A binder for this bacterial nucleotidyltransferase faces a chemically mixed site, where helices and a neighboring loop present charged, aliphatic and aromatic side chains close together. Covering the nonpolar groups can also strip water from nearby charges, which then need suitable partners.

Target sequence: MNPKKRDNFLKALDSLEEAIALPIENQRDIAGIIKNFEFVYELGWKFLKAYLEDQGMESGSPKDVLTKAFQSKIINDEKIWLEIIQARNLSVHTYDRELAEKLVSNIKNDYMNSFRELKNIH

Starting design, a 65-residue minibinder that meets the site with two helices: DDDDEDEYIDILEDFYEELIRAVQRLIAMIRNGKDGGVSPEQIQELLREVINRFELIISFLKMLQ

Modelled complex:
Amino acid sequence: MNPKKRDNFLKALDSLEEAIALPIENQRDIAGIIKNFEFVYELGWKFLKAYLEDQGMESGSPKDVLTKAFQSKIINDEKIWLEIIQARNLSVHTYDRELAEKLVSNIKNDYMNSFRELKNIH
Amino acid sequence: DDDDEDEYIDILEDFYEELIRAVQRLIAMIRNGKDGGVSPEQIQELLREVINRFELIISFLKMLQ
């Protein structure tokens, strides 16, 4: 597998880790976290897709990739990843402050460990 | 190498399509809202969405440098 995809994912994850570690003081901080989440999501599922293809599996959509990754024991919790897909679809519309704050809370509390799990893929 | 470029192109295409949809919604709201019901807050929300999509694309391109 091409190490650039893993490296780009890890860089994006590091940026998200740094962003959620800082105090959230305004809407710009919230928007920054959500932007980092969008990068981690896109780079993460593309990295996972590339890994599955190196293993000889065909894959297409994010949901298809996640189902195959779960069946192959590469990820442990398909349900959380399906929630992450929904969260990514909603992130385009997080101009509503309440929705944005909820998404940030879910990223910090529920989704980060799933992203960290992908570090184990070599 | 071709697979790496394809993945970045796919991500840029996704962000671009999101931007275009946001711009289309903004234009439609301005055009159709002249006769009633569209608040300044609704327009500001869509403007914010458009700006966020531009900033996302710029940030992604900078990350690739």

All structures and binding outcomes here are predictions from a modeled interface, not measurements. Edits always refer to the binder, and each candidate is built on and compared with the best design so far.

## Candidate 1: positions 7, 18 and 48

The combination p.Glu7Ala/p.Glu18Tyr/p.Arg48Leu is predicted to bind worse than the start. On helix 1, Glu7 originally rests against target Lys46 and Glu18 pairs with target Arg88, while Arg48 on helix 2 only grazes target Tyr95. Removing two acids near basic residues may be costly, but the candidate cannot be placed reliably.

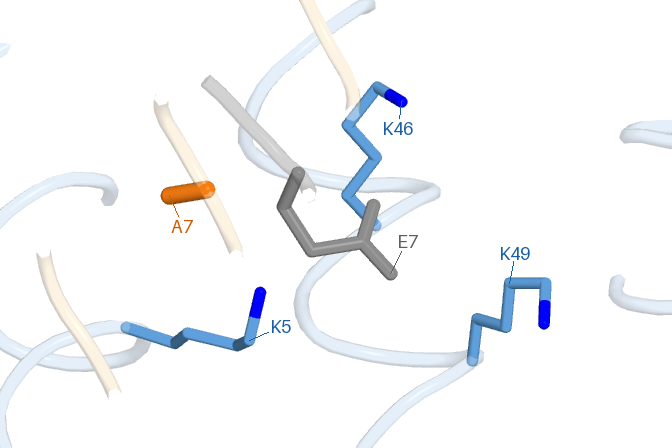
The p.Glu7Ala edit, with the old side chain gray, the new one orange, and target Lys5, Lys46 and Lys49 blue. In every panel, a dashed line is a polar contact in that particular model; the text goes by what most predictions agree on, which may be fewer bonds.

## Candidate 2: position 49

With p.Glu49Phe, the design comes out far ahead in the prediction, and the edit is kept. The glutamate on helix 2 lies against target Tyr95 alone, whereas phenylalanine covers Val92, Thr94 and Tyr95 of the target loop. The ring probably buries more nonpolar surface without the cost of desolvating a carboxylate.

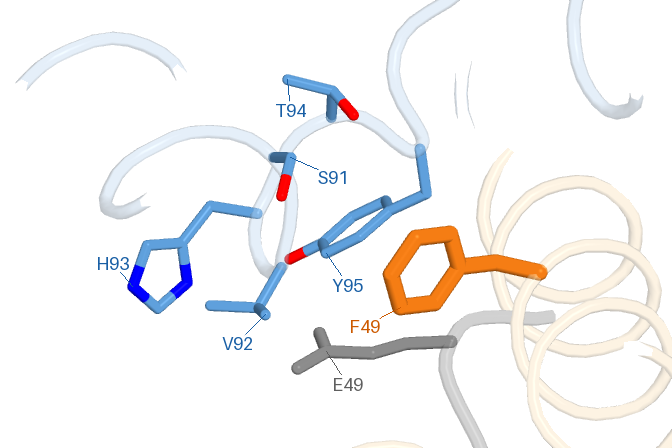
The p.Glu49Phe edit beside target residues Ser91 to Tyr95.

## Candidate 3: position 56

The edit p.Leu56Phe is computed to be highly unfavorable. Leu56 on helix 2 fits against target Lys35 and Phe39, and its replacement leaves no dependable binding geometry. There may be too little room for a rigid ring.

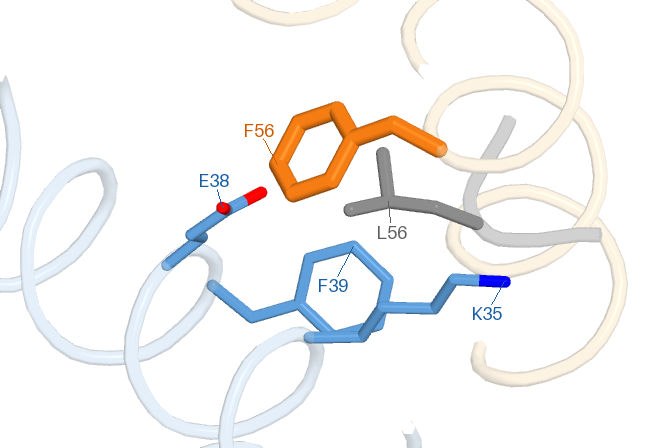
The p.Leu56Phe edit with target Lys35, Glu38 and Phe39.

## Candidate 4: position 7

Introducing p.Glu7His gives a much poorer predicted binder. In the best design so far, Glu7 forms salt bridges with target Lys5 and Lys49. A mostly neutral histidine would be a weak substitute among these lysines, although its own contacts are uncertain.

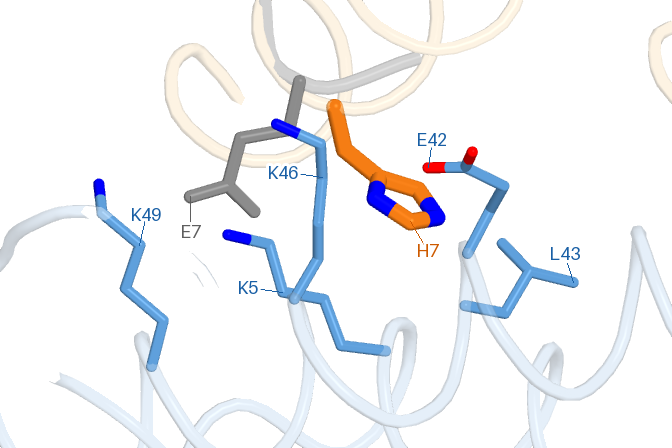
The p.Glu7His variant laid onto the earlier pose, near target Lys5, Lys46 and Lys49.

## Candidate 5: positions 4, 10 and 46

Together, p.Asp4Glu/p.Asp10Tyr/p.Leu46Val are predicted to be very damaging. Asp4 and Asp10 on helix 1 pair with target Lys5 and Lys46, respectively, and Leu46 on helix 2 touches target Tyr95. Lost charge pairing or reduced packing could be responsible, but no trustworthy complex emerges to distinguish them.

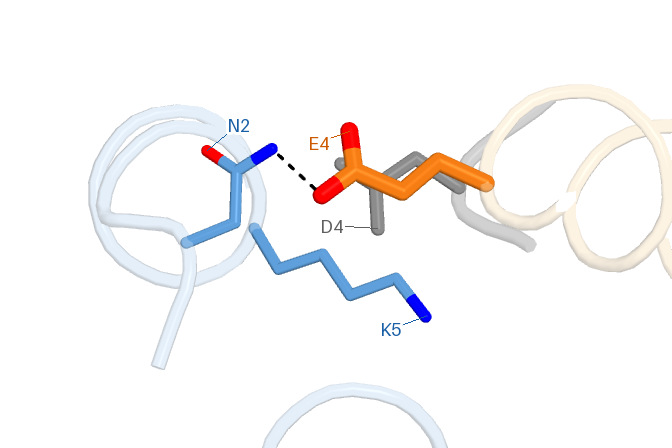
The p.Asp4Glu edit with target Asn2 and Lys5.

## Candidate 6: position 56

The p.Leu56Thr candidate is predicted to bind better and becomes the best design so far. Threonine keeps leucine's contacts with target Lys35 and Phe39, and nearby binder Ser59 gains a hydrogen bond to that lysine. Taken with the phenylalanine result, this suggests a tight space that suits a compact side chain.

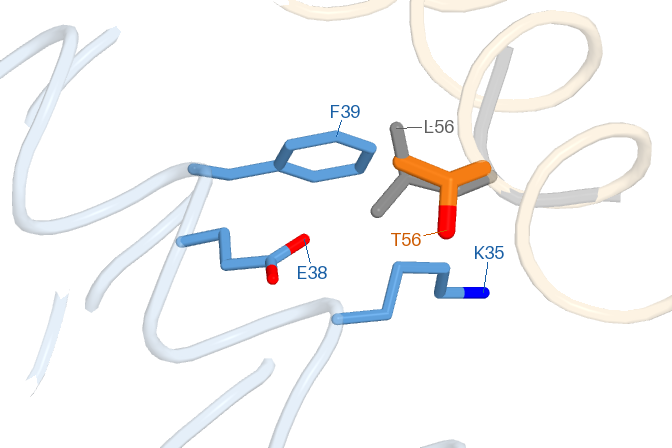
The p.Leu56Thr edit with target Lys35, Glu38 and Phe39.

## Candidate 7: positions 48, 49 and 60

The helix 2 edits p.Arg48Gln/p.Phe49Leu/p.Phe60Met come out far behind in the prediction, with no reliable placement. Glutamine removes a positive charge near target Arg97, but the binder also gives up the Phe49 ring on the target loop and the Phe60 ring on target Phe39. Those losses plausibly outweigh any electrostatic relief.

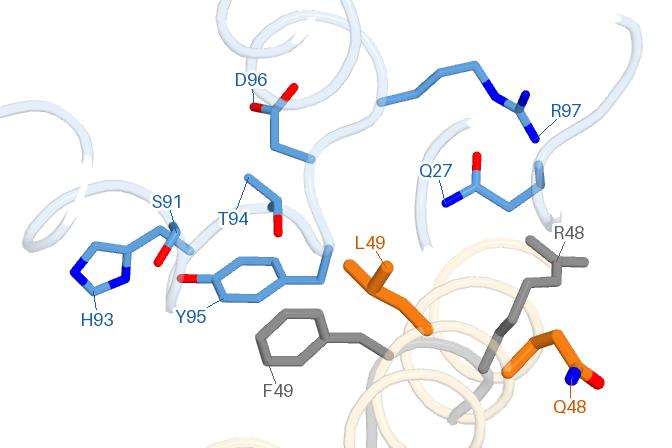
The p.Phe49Leu and p.Arg48Gln edits laid onto the earlier pose, near target Gln27, Thr94, Tyr95 and Arg97.

## Candidate 8: positions 1, 7 and 48

The set p.Asp1Ser/p.Glu7Asp/p.Arg48Phe is computed to be favorable, and all three edits are carried forward. Residue 1 only brushes target Asn2 in either form. Asp7 keeps the salt bridge to target Lys5 and adds one to target Lys46. Phe48 rests on target Gln27, replacing an arginine that sits near the like charge of target Arg97. Either change could help, and their effects cannot be separated.

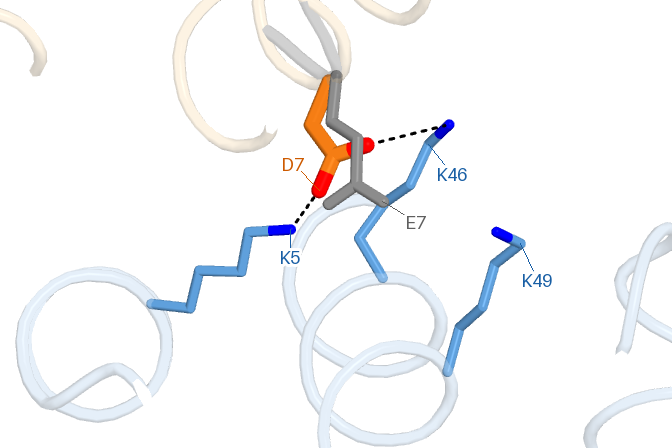
The p.Glu7Asp edit among target Lys5, Lys46 and Lys49.

## Candidate 9: position 60

Alone, p.Phe60Leu yields a poorer predicted binder. Leucine still touches target Phe39, but may match it less well than another ring does. Elsewhere, despite some new packing, binder Asp4 and Asp7 lose salt bridges and Ser59 loses its hydrogen bond.

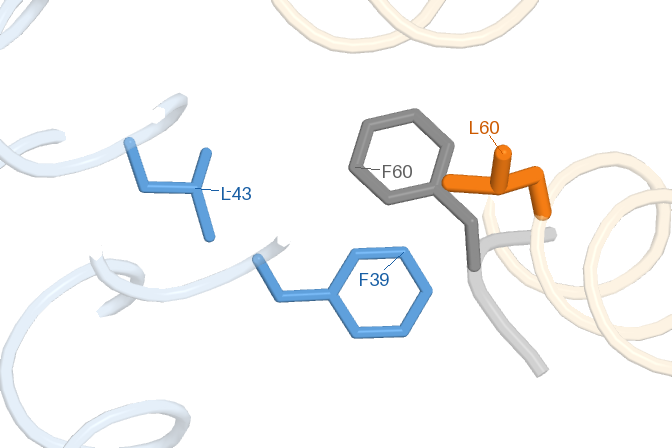
The p.Phe60Leu edit beside target Phe39 and Leu43.

## Candidate 10: positions 10, 53 and 60

With p.Asp10Ala/p.Arg53Asp/p.Phe60Leu, the design is predicted to bind far worse, and its position is uncertain. Besides repeating the leucine edit, it removes the side chains that pair binder position 10 with target Lys46 and position 53, on helix 2, with target Glu38. The new aspartate might also repel that glutamate.

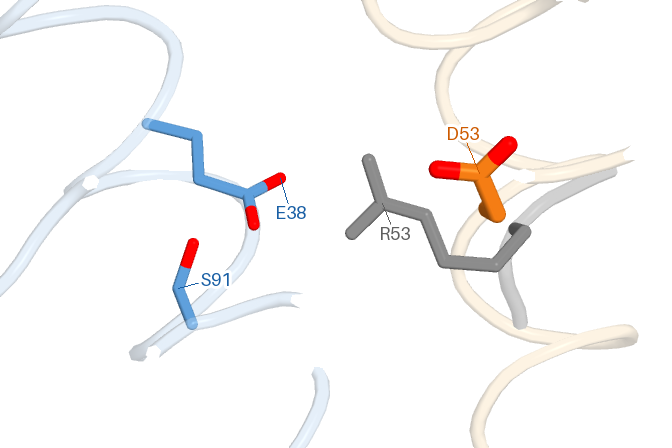
The p.Arg53Asp edit laid onto the earlier pose, with target Glu38 and Ser91.

## Candidate 11: positions 10, 15 and 18

On helix 1, p.Asp10Trp/p.Phe15His/p.Glu18Ser is computed to be strongly unfavorable. Trp10 lies against target Trp45 and Lys46, and Ser18 hydrogen-bonds to the backbone of target Val92, but both positions lose their salt bridges. His15 retains contact with target Glu38 while losing target Phe39. The new interactions apparently fail to repay the lost ion pairs and aromatic packing.

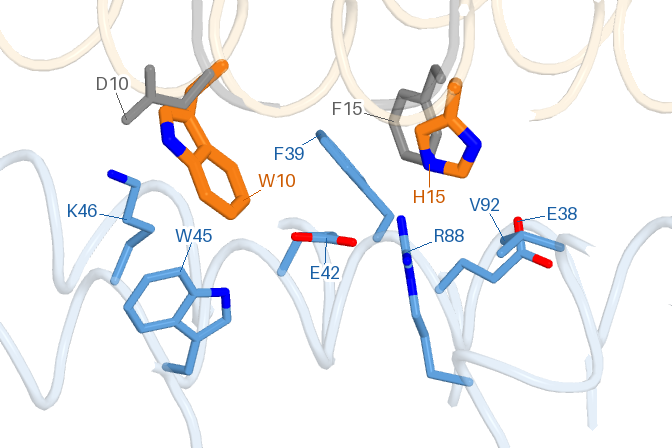
The p.Phe15His and p.Asp10Trp edits near target Glu38, Phe39, Trp45 and Lys46.

## Candidate 12: position 25

The edit p.Arg25His is predicted to be tolerated, with essentially no change, and is not adopted. This helix 1 residue stays against target Tyr95 but no longer hydrogen-bonds to it, suggesting that the bond adds little.

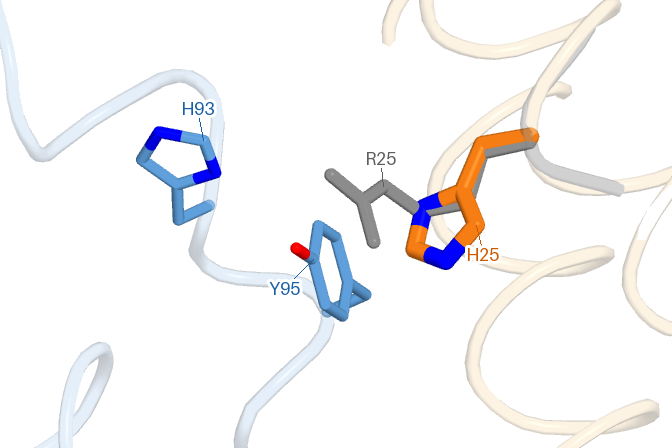
The p.Arg25His edit with target His93 and Tyr95.

## Candidate 13: positions 4, 49 and 59

Combining p.Asp4Gln/p.Phe49Met/p.Ser59Phe puts the design far behind in the prediction. Gln4 contacts target Asn8 in place of Asn2 and Lys5. Met49 touches target Val92 and His93 but leaves Thr94 and Tyr95. Phe59 meets target Lys35 and Asn36 without serine's hydrogen bond. Salt bridges to target Lys46 also disappear, so the penalty may have several sources.

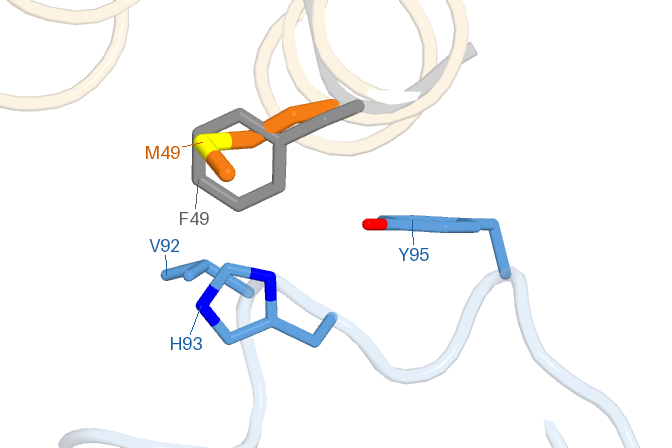
The p.Phe49Met edit, with the old binder laid onto the new pose, near target Val92, His93 and Tyr95.

## Candidate 14: positions 11, 18 and 60

The p.Ile11Leu/p.Glu18Tyr/p.Phe60Ile candidate is a far poorer predicted binder, with no convincing bound arrangement. Beforehand, Ile11 on helix 1 sits against target Glu42 and Lys46, Glu18 pairs with target Arg88, and Phe60 meets target Phe39. Changes in branching, charge and aromaticity could each contribute.

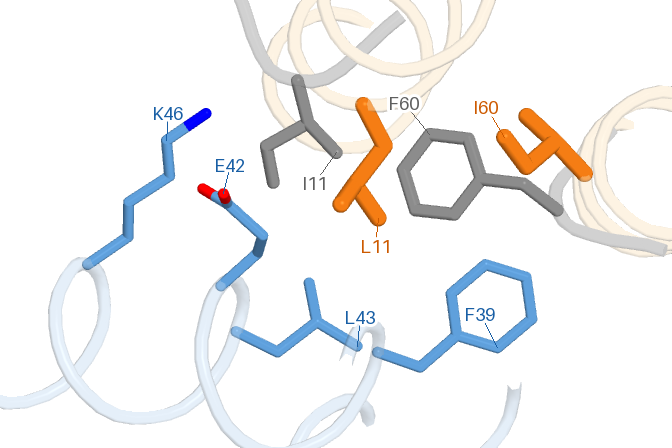
The p.Ile11Leu and p.Phe60Ile edits with target Phe39, Glu42, Leu43 and Lys46.

## Candidate 15: positions 15, 49 and 52

The edits p.Phe15Trp/p.Phe49Leu/p.Asn52Gly are predicted to be severely damaging, and the binder shifts on the site. Position 15 goes from touching target Glu38 and Phe39 to having no stable contact, Leu49 retains only target Tyr95, and Gly52 largely loses asparagine's packing against target Ala31. Glycine may also destabilize helix 2.

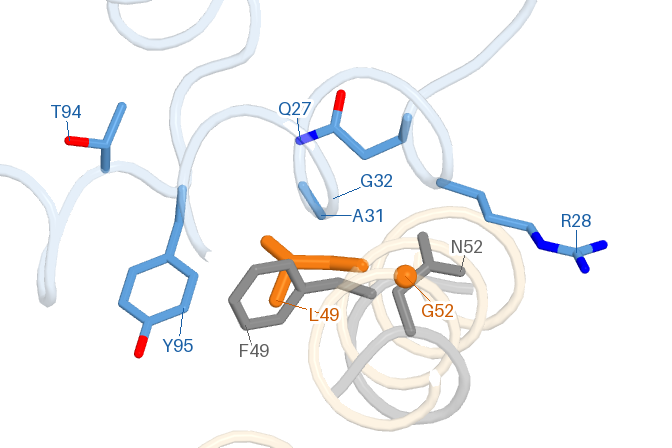
The p.Phe49Leu and p.Asn52Gly edits, with the old binder laid onto the new pose, near target Ala31, Thr94 and Tyr95.

## Candidate 16: position 53

By itself, p.Arg53Met is computed to be highly unfavorable, leaving the complex poorly defined. Methionine is long but uncharged and cannot replace the salt bridge to target Glu38. That pairing appears to outweigh arginine's proximity to the like charge of target Arg88.

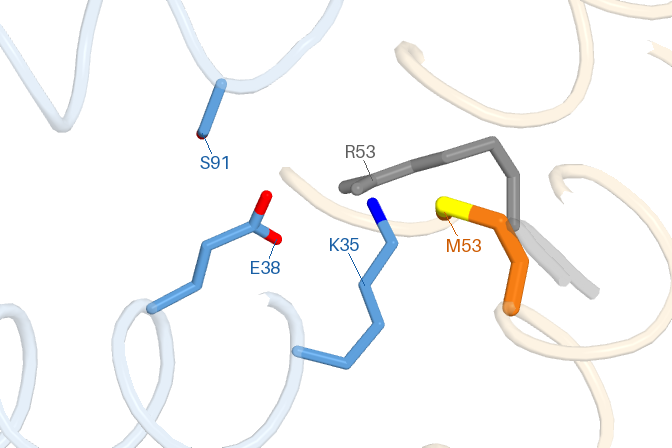
The p.Arg53Met edit with target Lys35, Glu38 and Ser91.

## What the predictions favor

The best design overall is candidate 8, which carries p.Asp1Ser/p.Glu7Asp/p.Arg48Phe/p.Glu49Phe/p.Leu56Thr and is predicted to bind far better than the start, with a confidently modeled interface.

Its sequence: SDDDEDDYIDILEDFYEELIRAVQRLIAMIRNGKDGGVSPEQIQELLFFVINRFETIISFLKMLQ

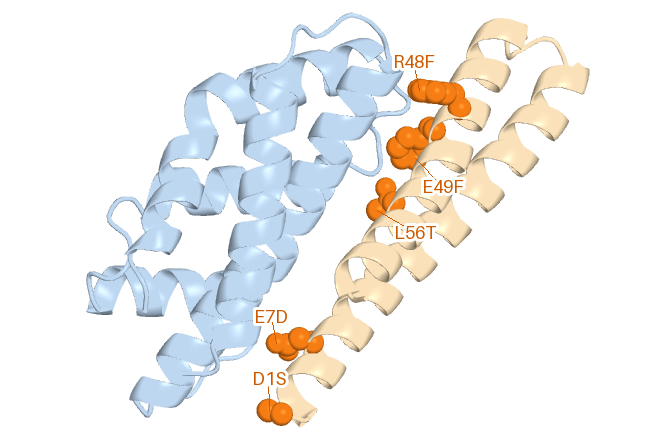
The final complex, with the target pale blue, the binder pale orange, and side chains that differ from the start as orange spheres.

Single edits give the clearest guidance. On binder helix 2, the predictions favor phenylalanine at 49 over target Val92, Thr94 and Tyr95, arginine at 53 opposite target Glu38, compact threonine at 56, and phenylalanine at 60 against target Phe39. On helix 1, they favor an acid at 7 among the target's lysines.

Combined edits give less certain support for keeping the binder's acids at 4, 10 and 18, nonpolar packing from Ile11 and Phe15, the Phe48 ring and the Ser59 hydroxyl. The predictions disfavor added bulk at 56, replacing the interface rings with aliphatic side chains, and giving up paired charges, even where new contacts appear in exchange.